The target is a DUF1934 domain-containing protein from Catonella, and the binder is a minibinder of 63 residues.

Target sequence: MNKNVKVSLSSYQKTDSGAEEIKVSAPGTYSLINGRHFVKYNEKTDDGKENKVLLKFEEKLLEMTKSGEAASTLVFEEGIKTEGSYRTPFGAFIITTDTKKLDVKIGKKNIFINLEYKLAIDGEFVADCKIYIELMF

Starting binder sequence: MDEVERRIERLRREADPEAAERALEELRDGLKYPNVPNHIRYLILRYMIKKALREVRARRRRQ

Predicted starting complex, target first:
Amino acid sequence: MNKNVKVSLSSYQKTDSGAEEIKVSAPGTYSLINGRHFVKYNEKTDDGKENKVLLKFEEKLLEMTKSGEAASTLVFEEGIKTEGSYRTPFGAFIITTDTKKLDVKIGKKNIFINLEYKLAIDGEFVADCKIYIELMF
Amino acid sequence: MDEVERRIERLRREADPEAAERALEELRDGLKYPNVPNHIRYLILRYMIKKALREVRARRRRQ
């Protein structure tokens, strides 16, 4: 059975040019199936349309799938480097995420996810990233 | 959807490298929340611009 959830996400990126913070707040849906948590929500794109986001997570593993303009699947597992991809009409990029911290705290009315990772694209370091997600039921 | 990526690719191939460099720098400086709300897309676009600038600046030095 799906439940309604409010998704609040803060993403902090530190690059060689400075820092940027991106904030998303959206309604979504939540389900728990065989110990895995599933969250679906939409986020706005820079052309004013919406992309679908699917978060799949457990205590020590998070997968983030985005469709549309930012089609990507990234997997985060603490202490592990993983490869994902980002596709454009002009080619695909290999994204490497080196997860430094993944902390999932599950409460009665909230779930908190704290993620820290280093991101590289085609082998070139691009950013130190922090993502904080609060799911409110 | 792909309008910004298409513009980066056109500028990378622009015959006038001084104009291309200026336009790429302007595009880079305009990548900010809320203009690009997807953090992965933001980092990809910055990377694409960085690579395009390296190519355009190399072309300028050869001319």

The structures and the outcomes described here are all computed, so laboratory measurements could disagree with them.

The first mutant carries I44H, in the binder's helix 3, and it is predicted to bind worse than the starting design. I44 lies against Y86, F93, I95 and I121 of the target, a largely greasy patch. H44 still reaches Y86 and F93 but loses I95 and I121. Histidine is more polar than isoleucine, which probably suits these neighbors less well. The starting design remains the best design so far.

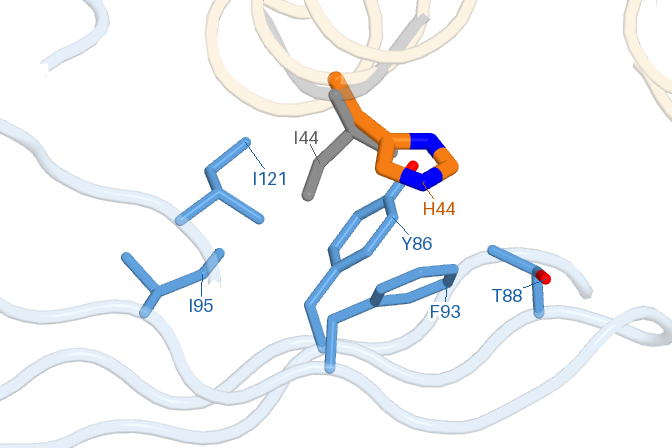
Close-up of I44H, with the old side chain in gray, the new one in orange, and target residues Y86, T88, F93, I95 and I121 in blue. Here and below, any dashes link polar atoms that lie close in one sampled model; the description keeps to bonds found in a majority of the models.

V36I + R41K pairs a loop position with one in helix 3, and the mutant is predicted to bind far worse. In the starting design V36 only grazes the target's I22 and D46, while R41 forms a salt bridge with D46 and both hydrogen-bonds to and lies against Y86. The model gives no dependable placement for either new side chain, so the contacts can't explain the drop or divide it between the two substitutions. Neither is kept.

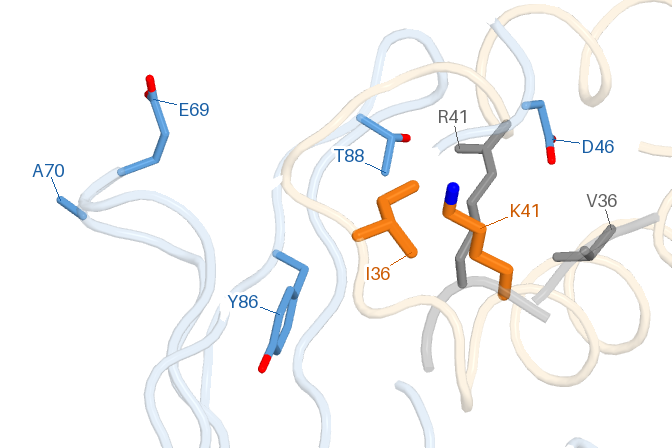
Close-up of V36I and R41K beside target residues D46, E69, A70, Y86 and T88.

The next mutant, Y42F + R54F, changes two helix 3 residues and is also predicted to be much worse. Y42 had rested against the target's E20 and I22, and R54 had made a salt bridge with E124. The new side chains again have no reliable modelled position. Phenylalanine has no charge to offer E124, which may be part of the loss, but the pair can't be separated.

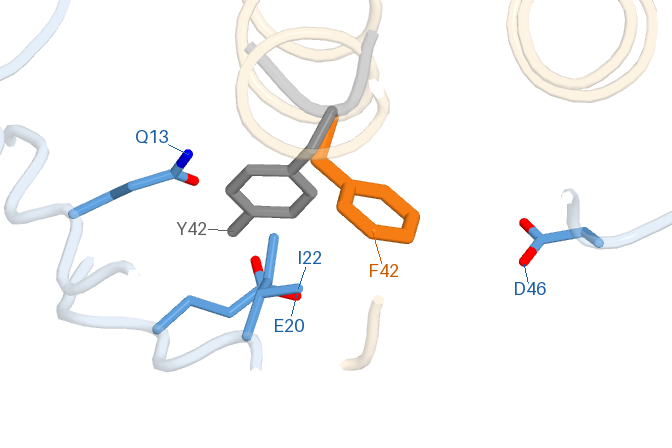
Close-up of Y42F beside target residues Q13, E20, I22 and D46.

In the loop before helix 3, P37E + N38M is expected to hurt. P37 sat against T45 and D46 of the target; E37 merely skims E43, N51 and K66. N38 had hydrogen bonds to E43 and K66, and M38 finds no lasting contact. The binder's Y33 also loses its hydrogen bonds to E20 and to the backbone of K23. A likely factor is that methionine can't replace the polar contacts of N38, though P37E may contribute too. The starting design still leads.

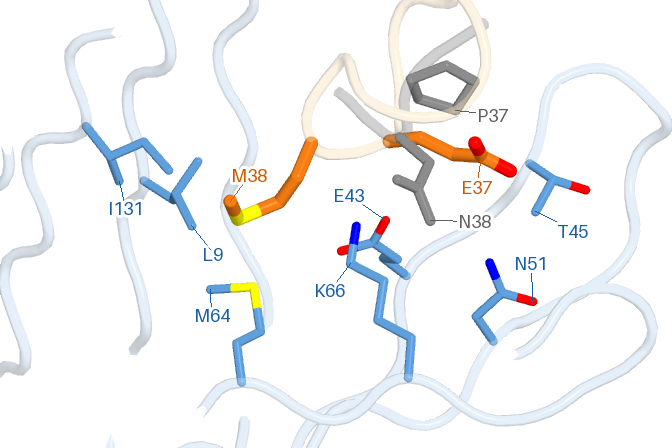
Close-up of P37E and N38M beside target residues L9, E43, T45, N51, M64, K66 and I131.

N38D + I44V returns to two positions already tried, and this mutant is predicted to bind better than the starting design. D38 trades the hydrogen bonds of N38 for a salt bridge with the target's K66 and a hydrogen bond to N51, although it sits close to the like charge of E43. V44 keeps Y86 and F93 but gives up I95 and I121. The new salt bridge is a plausible source of the gain, yet the two substitutions arrive together and neither can be credited alone. Both carry forward in the new best design so far.

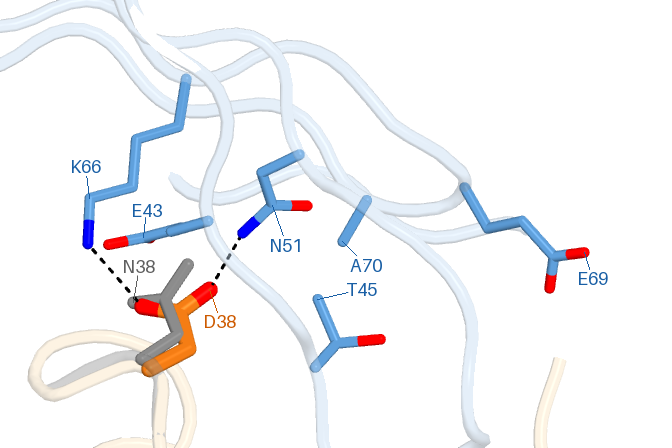
Close-up of N38D beside target residues E43, T45, N51, K66, E69 and A70.

D38E keeps the negative charge and lengthens the side chain by one carbon. It is predicted to be strongly harmful. E38 loses both the salt bridge with K66 and the hydrogen bond to N51, and rests against the target's T45 instead. Nearby, Y33 drops its hydrogen bonds to E20 and to the backbone of K23. The extra length probably carries the charge away from its partners, so charge alone isn't enough here. D38 stays.

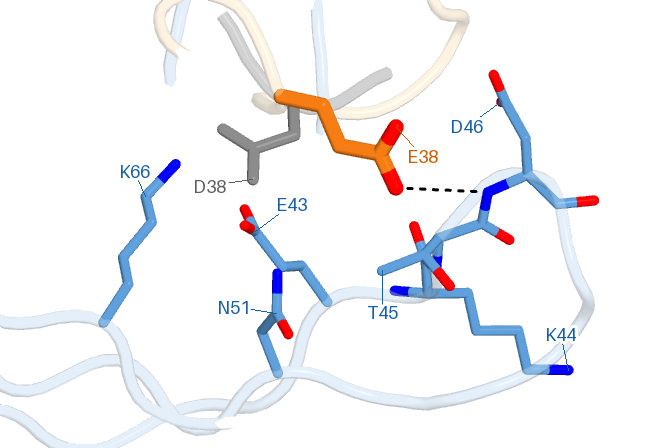
Close-up of D38E beside target residues E43, K44, T45, D46, N51 and K66.

With V36E, a small greasy loop residue becomes a charged one, and the mutant is predicted to bind worse. V36 had only light contact with the target's I22 and D46, whereas E36 lies against T45. That is more contact at the position itself, but the new charge finds no salt bridge, which may be why it doesn't pay. Y33 also loses its hydrogen bonds to E20 and the K23 backbone, and I40 leaves K66. V36 is retained.

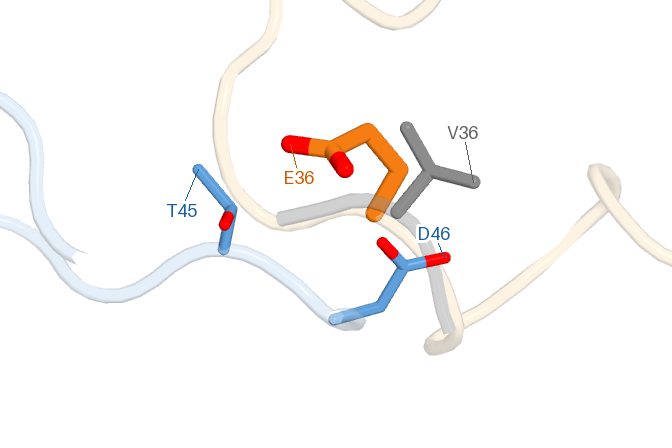
Close-up of V36E beside target residues T45 and D46.

E5S, in helix 1, is predicted to be harmless, leaving binding about the same. E5 rests against the target's F90, and the smaller S5 just brushes it. Y33 swaps its hydrogen bond to the K23 backbone for one to S11. The result suggests that E5 was contributing little, since most of its contact can go without a predicted cost. With no gain to keep, the best design so far is unchanged and retains E5.

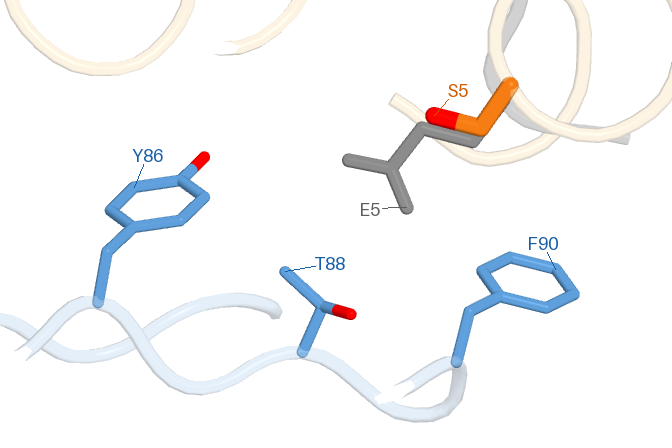
Close-up of E5S beside target residues Y86, T88 and F90.

P37A + R46L shortens a loop residue and removes a charge from helix 3; the mutant is predicted to bind worse. P37 lies against K44, T45 and D46 of the target, while A37 has only faint contact with I22 and K44. R46 hydrogen-bonds to T15 and S17 and forms a salt bridge with D16, but L46 just rests against T15. Leucine can't replace those polar and charged interactions, a probable cause, though the smaller residue at 37 may share the blame.

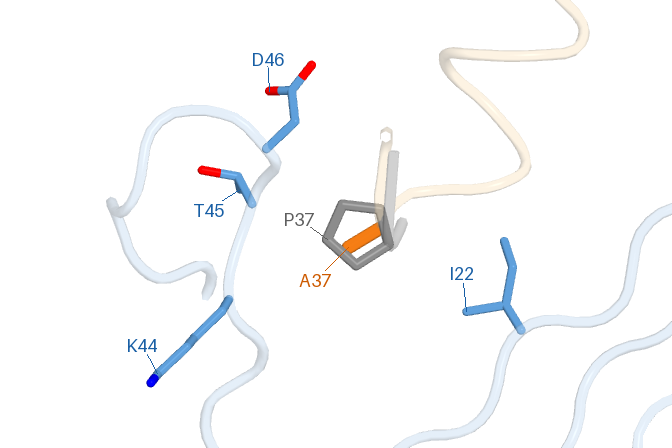
Close-up of P37A beside target residues I22, K44, T45 and D46.

M1N + Y47I is expected to hurt, and the modelled pose shifts. At the binder's start, N1 keeps the backbone hydrogen bond to the target's E69 but loses the contact with A70. In helix 3, I47 still touches I121, E124 and V126 but no longer F93. Losing an aromatic side chain beside F93 may matter, but the shift and the paired substitution leave the cause uncertain. M1 and Y47 remain.

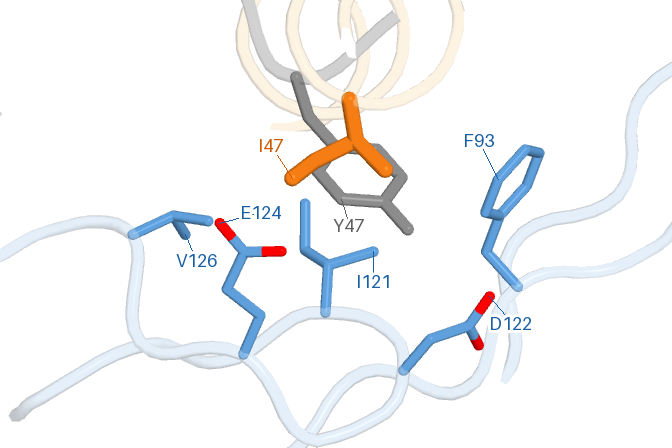
Close-up of Y47I beside target residues F93, I121, D122, E124 and V126.

P37M + K50H is likewise predicted to bind worse, again with a shifted pose. M37 actually gains neighbors, touching E43, V53, M64 and K66 of the target and making a backbone hydrogen bond to E43. K50, in helix 3, had salt bridges with D16 and E124, and H50 keeps no steady contact. The loss of those two salt bridges could outweigh the new contacts at 37, but the pair doesn't prove it. Neither substitution is adopted.

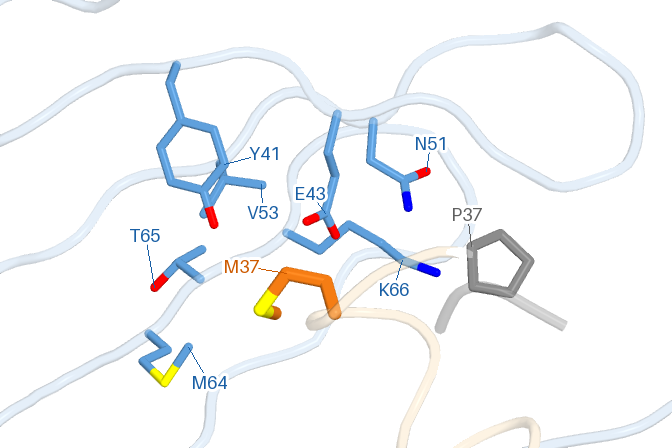
Close-up of P37M, with the old binder laid onto the new pose, beside target residues Y41, E43, N51, V53, M64, T65 and K66.

P37G tests the same loop position by itself and is predicted to be harmful. The contacts of P37 with the target's K44, T45 and D46 shrink to a light touch on V24, E43, K44 and K66. D38 loses its hydrogen bond to N51, and Y33 exchanges its bonds to E20 and the K23 backbone for one to Q13. Glycine has no side chain to fill the space and is more flexible than proline, and either could explain the loss. P37 stays.

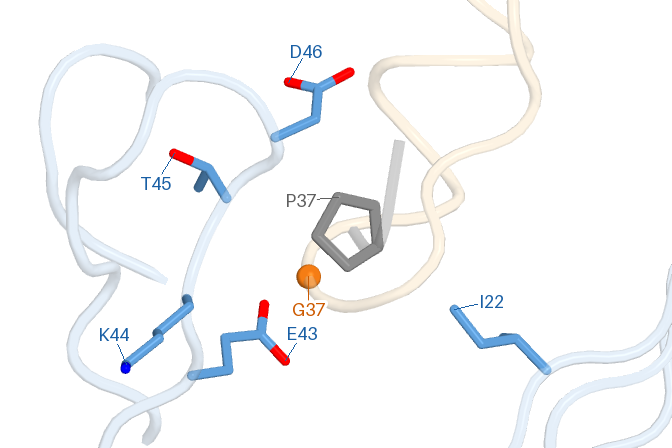
Close-up of P37G beside target residues I22, E43, K44, T45 and D46.

Y42A cuts a large aromatic residue in helix 3 down to a methyl group, yet binding is predicted to stay about the same. Y42 rests against the target's E20 and I22; A42 only grazes Q13 and I22. Elsewhere, H39 gains a backbone hydrogen bond to Q13, while I40 loses K66 and R46 loses T15. It seems the tyrosine ring adds little in this design. Y42 is kept, as there is no gain to carry forward.

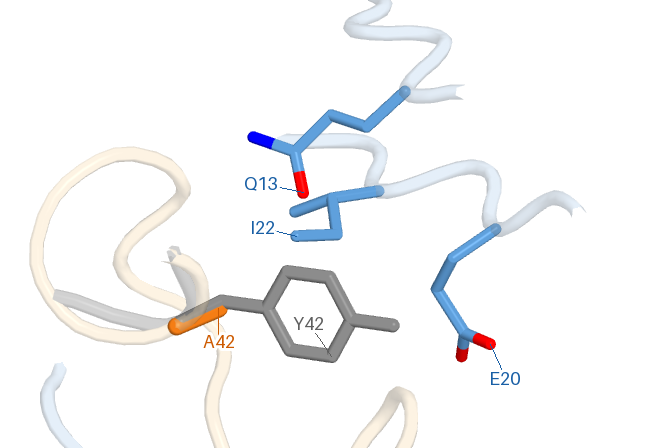
Close-up of Y42A beside target residues Q13, E20 and I22.

R41L + V44I, both in helix 3, is predicted to bind far worse. L41 loses the salt bridge with the target's D46 and lies against Y86 instead. I44 restores the starting residue and touches Y86 and F93, just as V44 does. The larger change in contacts is therefore at 41, where an uncharged leucine can't pair with D46. That makes R41L the likelier culprit, without clearing V44I. R41 and V44 stay.

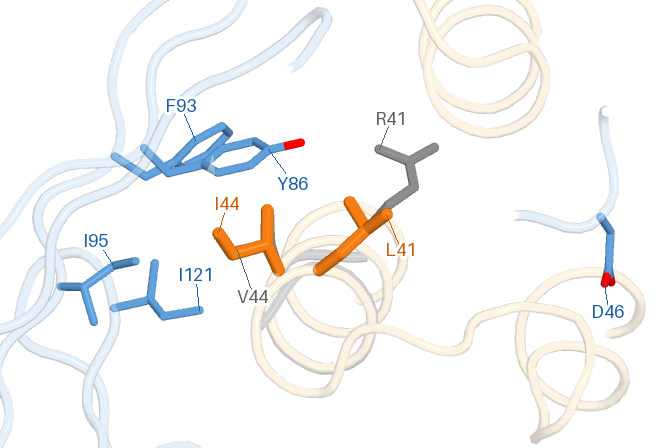
Close-up of R41L and V44I beside target residues D46, Y86, F93, I95 and I121.

I40L is a subtle substitution in helix 3, the same size and just as greasy, but it is predicted to be harmful. I40 touches K66, L74 and Y86 of the target; L40 keeps Y86, gives up K66 and L74, and picks up I95 and L119. Y33 again loses its hydrogen bonds to E20 and the K23 backbone, gaining one to Q13. The differently branched side chain may fit this spot less well, though the contacts alone don't settle it. I40 remains.

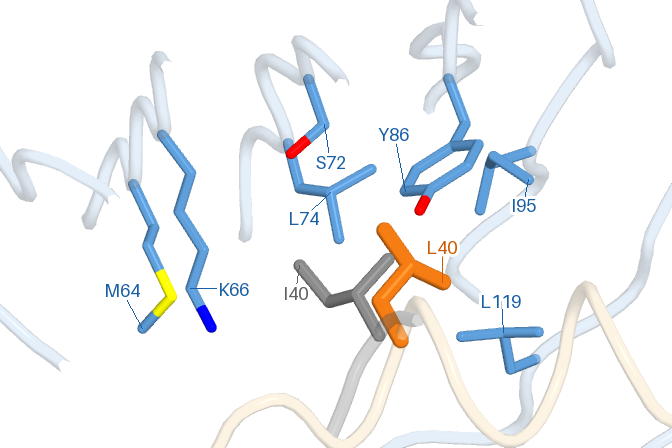
Close-up of I40L beside target residues M64, K66, S72, L74, Y86, I95 and L119.

E5M revisits helix 1 with a long, uncharged side chain, and it is predicted to bind better. Where E5 met only the target's F90, M5 lies against both T88 and F90. Y33 gains a hydrogen bond to S11 and loses the one to the K23 backbone, and H39 leaves S11 and M64. A greasy side chain is probably a better neighbor for aromatic F90 than a charged one. M5 joins D38 and V44 in the new best design so far.

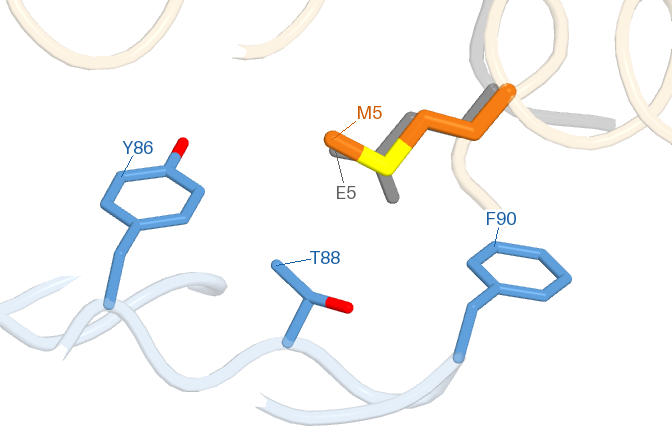
Close-up of E5M beside target residues Y86, T88 and F90.

K32R + Y33L alters two neighbors in the loop before helix 3, and the mutant is predicted to bind better again. K32 had hardly met the target, but R32 rests against E20 and forms a salt bridge with it. L33 gives up Y33's hydrogen bond to S11, yet keeps its contacts with Q13, E20, E21 and I22 and the backbone hydrogen bond to E20. The added salt bridge is a reasonable explanation, but the substitutions weren't tried apart. Both are carried forward.

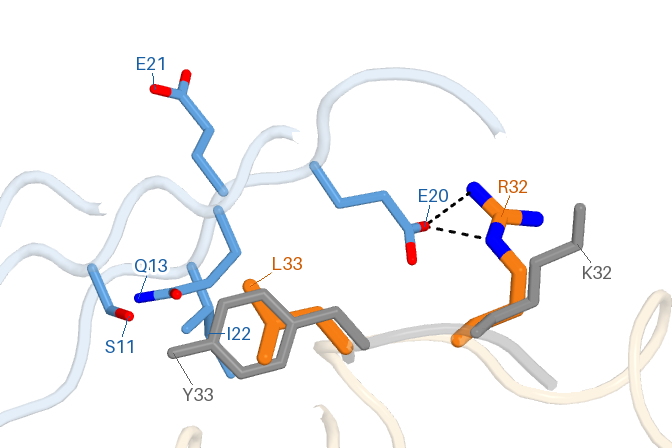
Close-up of K32R and Y33L beside target residues S11, Q13, E20, E21 and I22.

M5E + R41P restores the original glutamate in helix 1 and puts a proline in helix 3. It is predicted to be far worse, with a shifted pose. E5 touches T88 and F90 of the target, as M5 does, but P41 loses the salt bridge with D46 and rests against A70 and Y86. R32 also loses its salt bridge with E20. Proline has no charge to pair with D46, which probably contributes, though the reversal at 5 may add to the harm. Neither is kept.

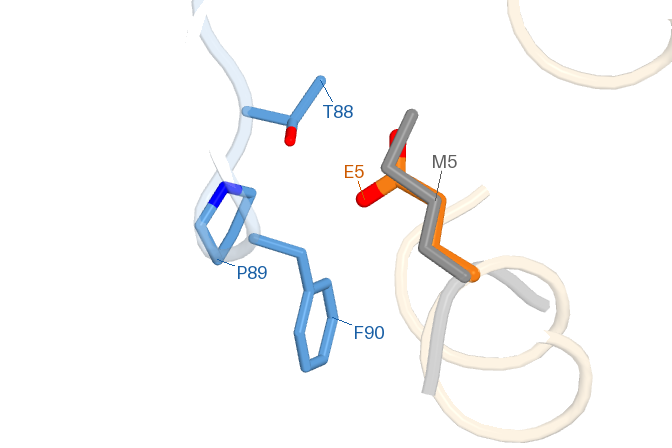
Close-up of M5E, with the old binder laid onto the new pose, beside target residues T88, P89 and F90.

The overall best is therefore the design carrying E5M, K32R, Y33L, N38D and I44V, which is predicted to bind far better than the starting design.

Final binder sequence: MDEVMRRIERLRREADPEAAERALEELRDGLRLPNVPDHIRYLVLRYMIKKALREVRARRRRQ

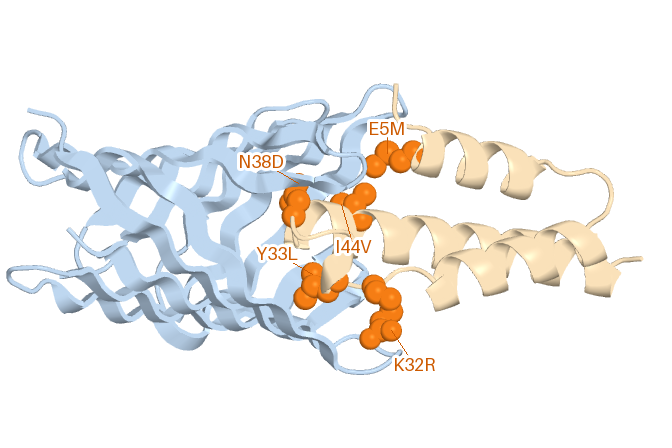
The whole final complex, with the target in pale blue, the binder in pale orange, and the side chains that differ from the start shown as orange spheres.

What the predictions favor at this site is a greasy center with well-placed charges around it. In helix 3, I40, V44 and Y47 meet a patch that includes the target's L74, Y86, F93 and I121. Position 40 prefers isoleucine to leucine, and 44 seems to want a greasy side chain rather than histidine; valine and isoleucine there were never compared alone. At 47, the aromatic residue looks worth keeping, though its replacement was tested only alongside another change. L43 also lies in this region, against L119, V126 and A127, but was never varied.

Around that center, the target offers acidic residues to positive side chains: D46 to R41, E20 to R32, and D16 and E124 to K50, with R54 also reaching E124. Every replacement at 41 is predicted to be far worse, even lysine, but each came with a second substitution. The evidence at 32, 46, 50 and 54 is also from pairs, so those roles are likely rather than proven. Position 38 calls for a short acidic side chain that reaches K66 and N51; glutamate alone is much worse.

The remaining positions are less demanding or need a particular shape. Proline suits 37, where glycine alone is harmful and alanine, methionine and glutamate fare poorly in pairs. Position 36 is better with valine than with glutamate. Position 5 favors methionine beside F90 and tolerates serine as well as glutamate, while 42 tolerates alanine. The things to avoid are polar side chains in the greasy center, acidic ones without a positive partner, and the loss of a positive charge that faces the target's acidic residues.